The site on this DUF3168 domain-containing protein from Desulfobulbaceae poses a mixed chemical problem. Its helices and loops carry many carboxylates, which are costly to bury without partners, among small nonpolar residues and exposed backbone. The binder is a nanobody, numbered sequentially along its chain, as is the target. Every structure and outcome here is a prediction, and none has been measured.

Target: MNELLEAVRKALSEGMPEIRDVFIATDEQVLPAGARLPCIGIKDGTIKTRKLTCGVTEKTLQLSIIAWSPQGKDAAQVTGDPTQPGVVQMIRDIEDVLDENMLSIVGMTYAGPVEEAESRLFINKQNKTIQQKIIIFEYERER

Starting nanobody: QVQLVESGGGLVQPGRSLRLSCAASGYDISNKYAAWYRQAPGKQRELVASIGRFGWIYYADSVKGRFTISRDNGKNTVYLQMNSLKPEDTAVYYCNVRYLRYWGQGTQVTVSS

Predicted starting complex, target first:
């Protein structure tokens, strides 16, 4: 799990240069103090293990990928000027980085999205509205 | 299906310039991640420059101020303008779109007296 979390963090940080803060999250509902918006959190999910033949095991691992952006910054069709992406566009860009990407991890045989929740609004302590959107990615690894 | 064709490489003297082009087909690069990597003999492939959504750009320290990445959405093409070339810039240059997913076949750049 820790190898996968760091590989995903690196891939999102490098593959989305417009997102400055990509971090390992402990809670989907907690935006760390000092995180610059827009940002991405990566949280561990379920792990399922199945024995195969000849002592080989298969692990199915799920991650939550959490996008946060200020309200009103949906930049899905923005042209010409630097802006901040909205959470819907962030999720599409996250898919472009991660879908079918084995992250150069030995034994990784599957990477893909499995669930995408609707956008949600939060109001922070400074009375500012923040959008959140979560996508669940699944990875299959044989060892 | 997805094809990337690099061009513009060659043999040049130190201090000269080259412009690399990467024409994409089967994938729309508009407002999406694109990058140039290079690989010198006996070395690992390394990131040279990338361009993201809204024109956010990264450069490796070794090329900052000398190289410029750009994107023409109308031509579905990514460019690398390489100025003040040095012998250490000698490598095969690769275009990458969809973060490490789609690669061109590479174009050789050789900087030598």
């Amino acid at each position: 799990m820790n190898e996968l979390l760091e590989a995903v963090r690196k891939a999102l940080s490098e593959g989305m240069p417009e997102i400055r803060d990509v971090f390992i999250a402990t809670d989907e509902q907690v935006l760390p103090a000092g995180a610059r918006l827009p940002c991405i959190g990566i949280k561990d999910g379920t792990i399922k293990t199945r024995k195969l033949t000849c002592g080989v095991t298969e692990k199915t691992l799920q991650l939550s990928i959490i996008a946060w952006s200020p309200q009103g910054k949906d930049a899905a069709q923005v042209t010409g000027d630097p802006t901040q992406p909205g959470v819907v566009q962030m999720i599409r860009d996250i898919e472009d980085v991660l879908d079918e990407n084995m992250l150069s991890i030995v034994g990784m045989t599957y990477a893909g999205p499995v669930e995408e929740a609707e956008s949600r609004l939060f109001i922070n302590k400074q009375n500012k509205t923040i959008q959140q959107k979560i996508i669940i990615f699944e990875y299959e690894r044989e060892r | 299906q997805v094809q990337l064709v690099e061009s513009g490489g060659g043999l040049v003297q130190p201090g000269r310039s080259l412009r690399l082009s990467c024409a994409a087909s089967g994938y729309d690069i508009s407002n999406k991640y694109a990058a140039w990597y290079r690989q010198a003999p006996g070395k690992q492939r390394e990131l040279v420059a990338s361009i993201g959504r809204f024109g956010w750009i990264y450069y490796a320290d070794s090329v900052k101020g000398r190289f410029t990445i750009s994107r023409d959405n109308g031509k579905n093409t990514v460019y690398l303008q390489m100025n003040s070339l040095k012998p250490e810039d000698t490598a095969v240059y690769y275009c990458n779109v969809r973060y490490l997913r789609y690669w061109g076949q590479g174009t050789q750049v050789t900087v030598s007296s």

## Variant 1: I57T

The binder's Ile57, in CDR2, makes no lasting contact with the target. Replacing it with threonine is predicted to be beneficial, and this becomes the working design. Thr57 also stays clear of the target, so the contacts do not explain the gain.

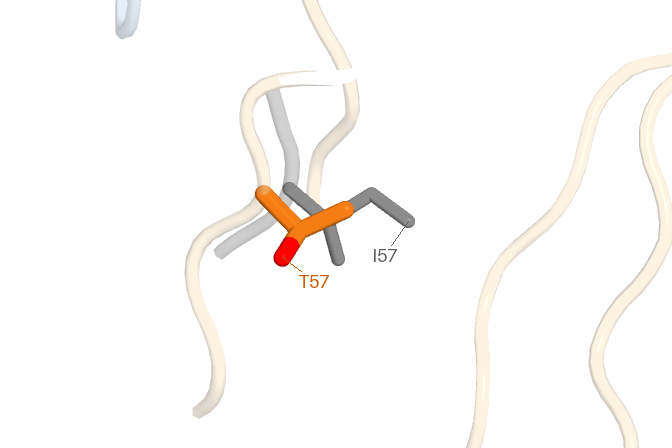
I57T, with no target residue near enough to draw; close-ups show old side chains in gray, new ones in orange and target residues in blue. Only one of the repeated predictions is pictured each time, with dashes for its possible hydrogen bonds; only those that persist from model to model count as bonds in the text.

## Variant 2: G55D

Gly55, another CDR2 residue without a persistent target contact, becomes aspartate. Predicted binding is stronger, and the substitution is kept. Asp55 finds no partner, while the binder loses hydrogen bonds from Tyr27 to target Asp96 and from Arg98 to the backbone of Asp96 and Asp99. Any benefit is probably indirect, perhaps through loop shape.

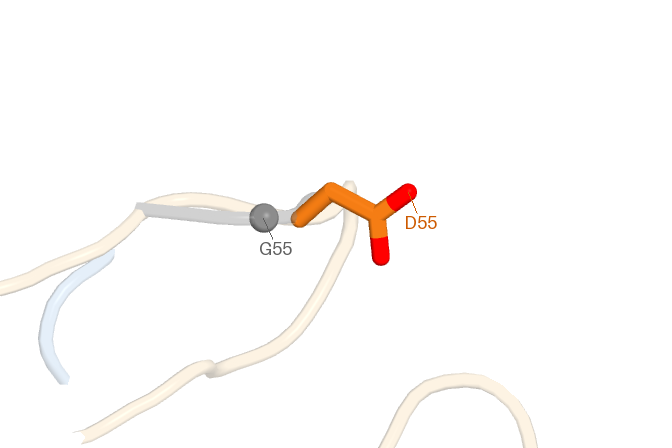
G55D, with no target residue within drawing range.

## Variant 3: Y99D

In CDR3, Tyr99 lies against target Ala11, Glu14, Gly15 and Val97 and hydrogen-bonds to Glu14. Aspartate here is predicted to be severely deleterious, so tyrosine stays. No reliable complex emerges. The substitution likely uncovers a nonpolar patch while placing a negative charge beside Glu14.

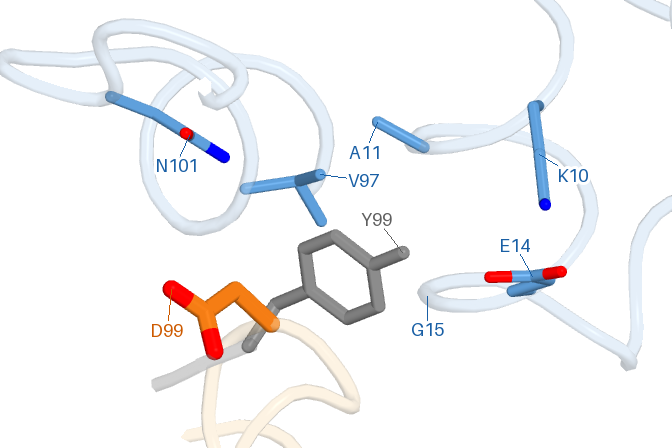
Y99D among target Lys10, Ala11, Glu14, Gly15, Val97 and Asn101.

## Variant 4: R53N, F54M, Y58K and L100K

The binder's Arg53 touches target Glu18, Gln89 and Asp93, with a backbone hydrogen bond to Glu18 and a salt bridge to Asp93. Phe54 rests on the target loop at Thr83, Gln84 and Pro85. Tyr58 and Leu100 have no regular partners. Together, the four substitutions are predicted to be beneficial, and all enter the working design.

Asn53 keeps the backbone bond to Glu18 and hydrogen-bonds to Asp93. Flexible Met54 covers the same loop plus Pro82. Lys58 lies against Pro17 and hydrogen-bonds to the backbone of Ser13, while Lys100 just reaches Glu14. Elsewhere, binder Tyr33 gains contact with Pro17 and Arg98 recovers both backbone bonds. The broader interface may explain the gain, but no single substitution can be credited.

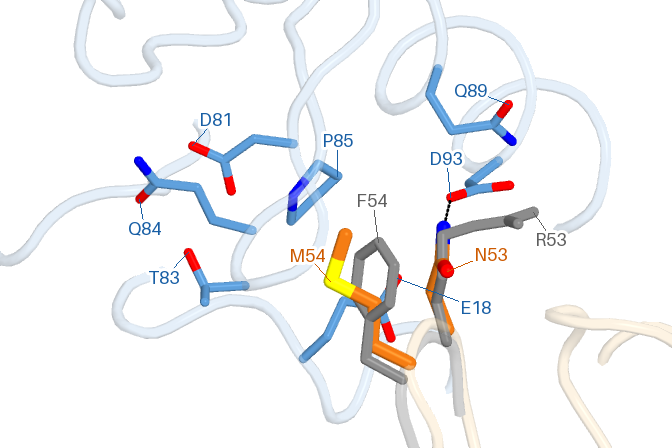
F54M and R53N near target Glu18, Thr83, Gln84, Pro85, Gln89 and Asp93.

## Variant 5: Y99F

Phenylalanine removes the hydroxyl from Tyr99, the binder residue that hydrogen-bonds to target Glu14 and covers the adjacent patch. Predicted binding is weaker, and the variant is set aside. The ring keeps its packing partners but loses the hydrogen bond, which suggests that the hydroxyl matters. Binder Trp56 also leaves Pro17, and new contacts elsewhere, including a salt bridge from Lys100 to Glu14, do not compensate.

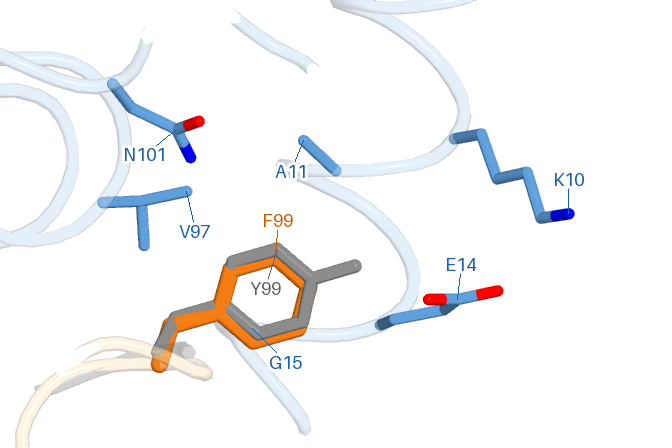
Y99F with target Lys10, Ala11, Glu14, Gly15, Val97 and Asn101.

## Variant 6: I51W

Ile51 of CDR2, which only grazes target Pro17, becomes tryptophan. Predicted binding is far weaker, and isoleucine is retained. The model finds no convincing placement for the binder. This position usually faces into the nanobody fold, where an indole could distort CDR2.

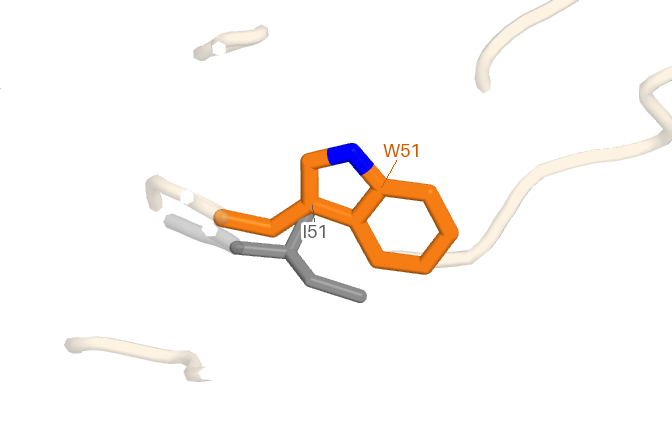
I51W, with no target residue close enough to show.

## Variant 7: Y27K, Y33I, S50Q and Y99Q

The binder's Tyr27 brushes target Asp96, Tyr33 rests on Gly15 and Pro17, and Ser50 lightly meets Glu14 and Pro17. Tyr99 covers its helical patch and bonds to Glu14. The combination is predicted to be strongly deleterious and is dropped. It gives no dependable binding geometry. Losing two interface rings is a plausible cause, though this variant cannot separate the four effects.

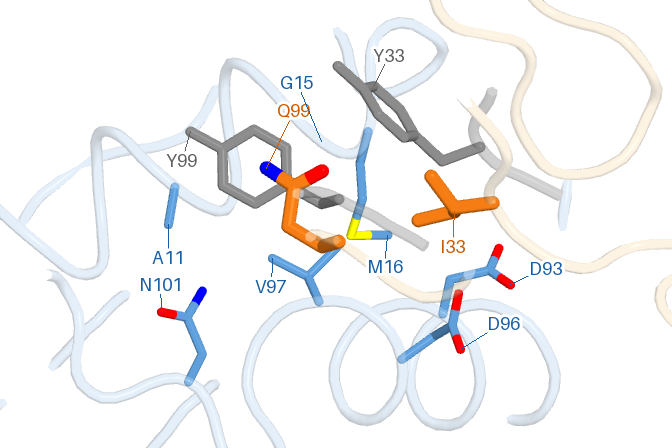
Y99Q and Y33I near target Ala11, Gly15, Met16, Asp93, Asp96 and Val97.

## Variant 8: K58L

Leucine replaces Lys58, which touches target Pro17 and hydrogen-bonds to the Ser13 backbone. The prediction is for weaker binding, so lysine remains. Leu58 still meets Pro17 but cannot donate the hydrogen bond, and binder Tyr33 loses its own contact with Pro17. A long chain with a polar tip seems to serve better than hydrocarbon alone.

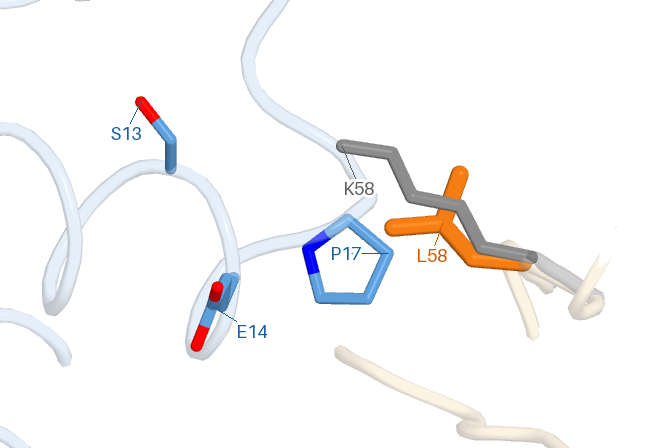
K58L beside target Ser13, Glu14 and Pro17.

## Variant 9: K32R, N53Y, K58Y and R98K

The binder's Lys32 skims target Asp96. Asn53 bonds to Glu18 and Asp93, Lys58 to the Ser13 backbone, and Arg98 to the backbone of Asp96 and Asp99. Predicted binding falls sharply, and the working design stands. With no trustworthy complex to inspect, the cause is uncertain, although three hydrogen-bonding side chains change at once.

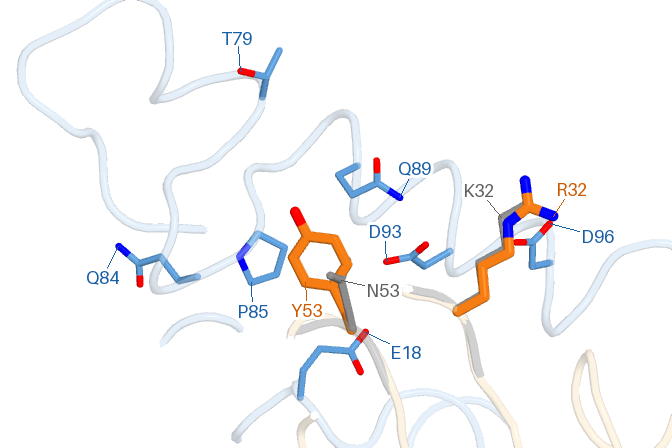
N53Y and K32R laid onto the earlier design's pose, near target Glu18, Gln84, Pro85, Gln89, Asp93 and Asp96.

## Variant 10: S50R

Ser50, in marginal contact with target Glu14 and Pro17, becomes arginine. This is predicted to be deleterious and is not kept. Arg50 lies against Glu14 and hydrogen-bonds to its backbone, and binder Tyr27 and Tyr99 gain bonds to Asp96 and Asn101. However, Tyr33 loses Pro17, and binder Lys100 comes close to the like-charged target Lys10. The larger side chain may shift the fit at a cost exceeding the value of the new bonds.

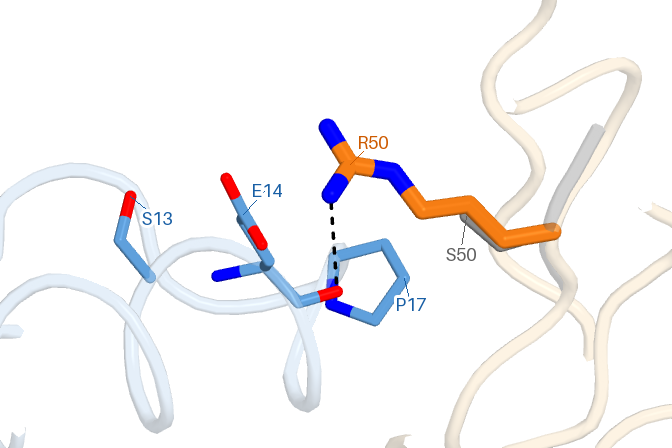
S50R beside target Ser13, Glu14 and Pro17.

## Variant 11: R101K

Arg101 of CDR3 lies against target Glu100 and forms a salt bridge with it. Lysine is predicted to be neutral, and arginine stays. Lys101 keeps the salt bridge with less packing, while binder Lys100 pairs with Glu14. The shape of the cation appears unimportant.

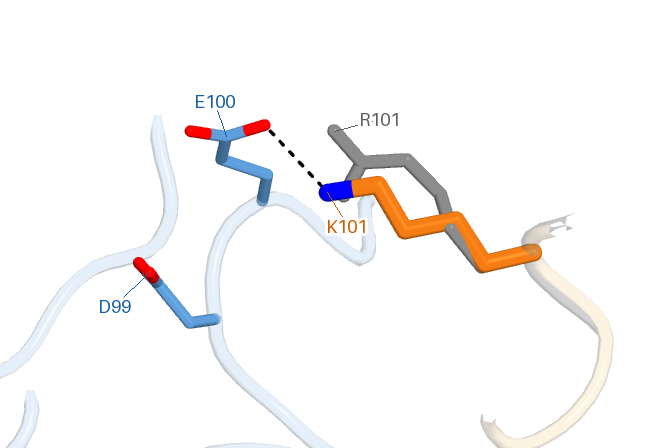
R101K with target Asp99 and Glu100.

## Variant 12: R101S

Serine now replaces Arg101, the binder's partner for target Glu100. Predicted binding is essentially unchanged, and so is the working design. Ser101 makes no sustained contact, so the salt bridge seems to contribute little, perhaps because water competes for both charges.

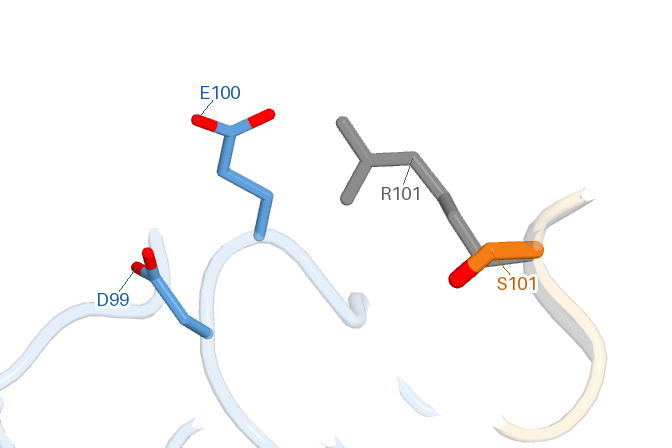
R101S near target Asp99 and Glu100.

## Variant 13: Y99Q

Glutamine alone replaces Tyr99, with its contacts to target Ala11, Glu14, Gly15 and Val97. The substitution is predicted to be highly deleterious and is discarded. No credible complex forms, so this substitution could by itself account for variant 7. Since glutamine is uncharged, repulsion cannot be the whole explanation at this position. Comparison with aspartate and phenylalanine suggests that the ring matters most and the hydroxyl adds to it.

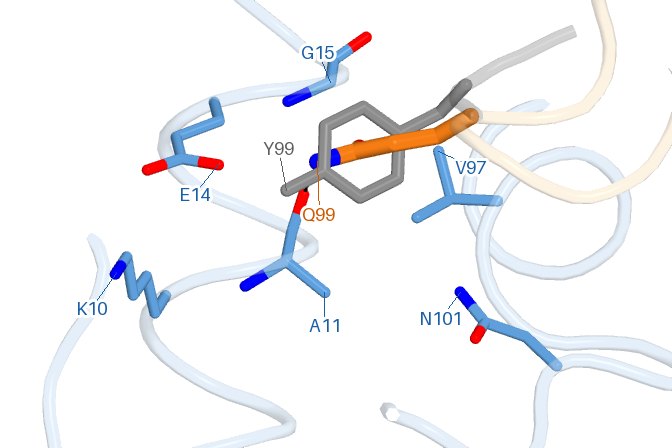
Y99Q among target Lys10, Ala11, Glu14, Gly15, Val97 and Asn101.

## Variant 14: Y33V

Tyr33 of CDR1, which spans target Gly15 and Pro17, becomes valine. Much weaker binding is predicted, and tyrosine is kept. Val33 reaches only Gly15, and binder Arg98 trades its bond to the Asp96 backbone for simple contact. A short, branched side chain probably cannot cover the surface that a flat ring does.

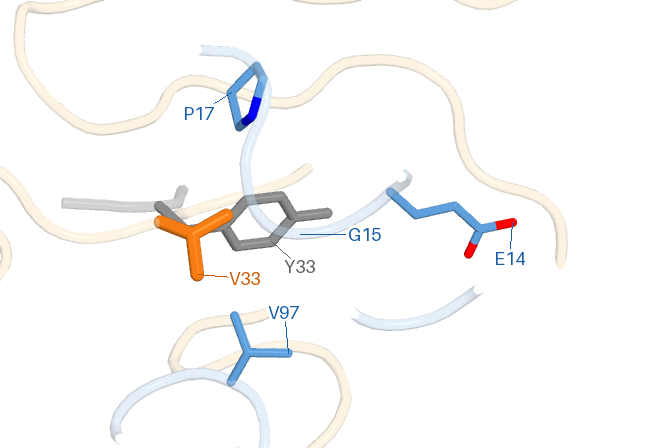
Y33V near target Glu14, Gly15, Pro17 and Val97.

## Variant 15: R101Y

Tyrosine takes the place of Arg101, which pairs with target Glu100. The predicted effect is neutral, and the substitution is not adopted. Tyr101 touches and hydrogen-bonds to Glu100, while binder Lys100 forms a salt bridge with Glu14. Like lysine and serine, it points to a tolerant position.

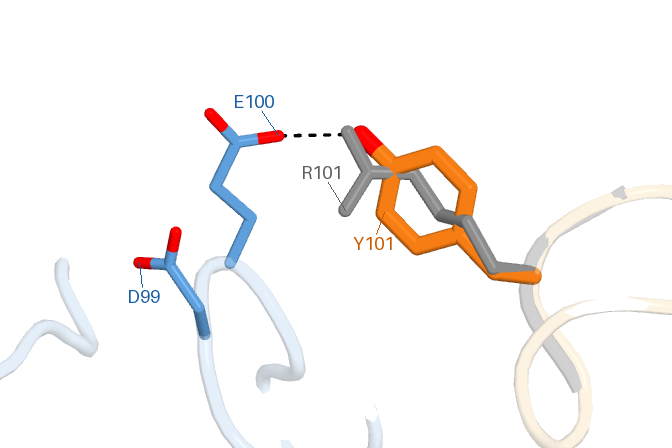
R101Y with target Asp99 and Glu100.

## Variant 16: Y33W

Tryptophan replaces the binder's Tyr33 over target Gly15 and Pro17. This is predicted to be strongly deleterious, so tyrosine stays. Trp33 keeps both contacts and adds a hydrogen bond to the Glu14 backbone, and binder Arg98 gains packing against Asp96. These contacts do not explain the loss. Taken with valine, the result suggests a need for tyrosine's particular size and shape.

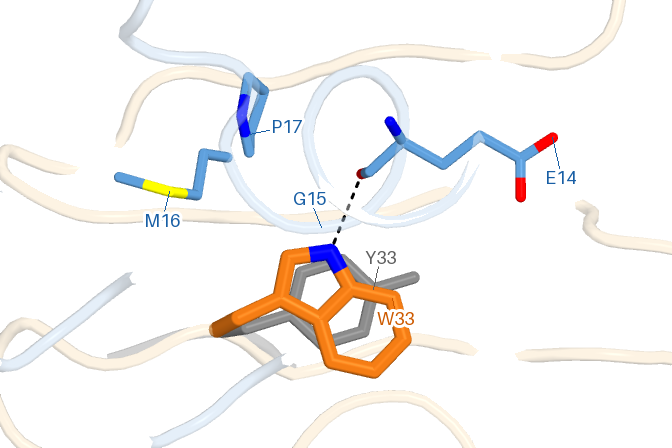
Y33W near target Glu14, Gly15, Met16 and Pro17.

## What the predictions favor

The best design is variant 4, carrying R53N, F54M, G55D, I57T, Y58K and L100K. Its predicted binding is far stronger than that of the starting nanobody, with moderate confidence in the modelled interface.

Final nanobody: QVQLVESGGGLVQPGRSLRLSCAASGYDISNKYAAWYRQAPGKQRELVASIGNMDWTKYADSVKGRFTISRDNGKNTVYLQMNSLKPEDTAVYYCNVRYKRYWGQGTQVTVSS

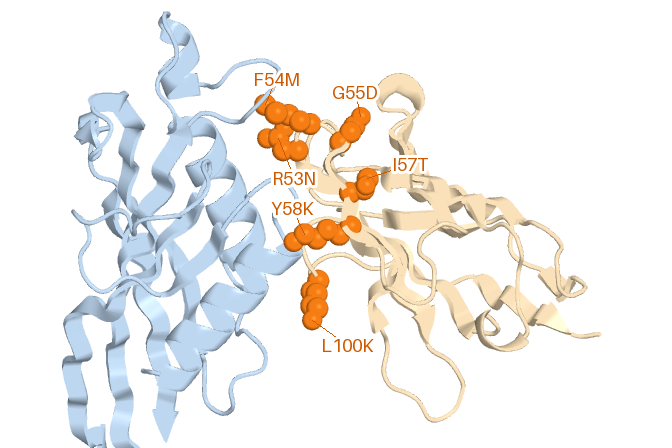
The final complex, with the target pale blue, the binder pale orange and side chains that differ from the start as orange spheres.

The predictions favor two binder tyrosines at the heart of the interface: Tyr99 over target Ala11, Gly15 and Val97 with its hydroxyl bonded to Glu14, and Tyr33 over Gly15 and Pro17. At binder position 58, they prefer lysine, which can bond to the Ser13 backbone, over leucine.

Binder Asn53 and Arg98 supply hydrogen bonds to the acidic stretches, Met54 covers target Pro82 to Pro85, and Trp56 rests on Pro17 and Glu18, though none of these is tested alone. Asp55 and Thr57 are favored without touching the target, and position 101 accepts charged, small or aromatic side chains.

The predictions argue against removing the ring or hydroxyl at binder position 99, shrinking or enlarging Tyr33, and adding bulk at 50 or 51. Even on this acidic surface, an extra positive charge or hydrogen bond does not reliably strengthen predicted binding.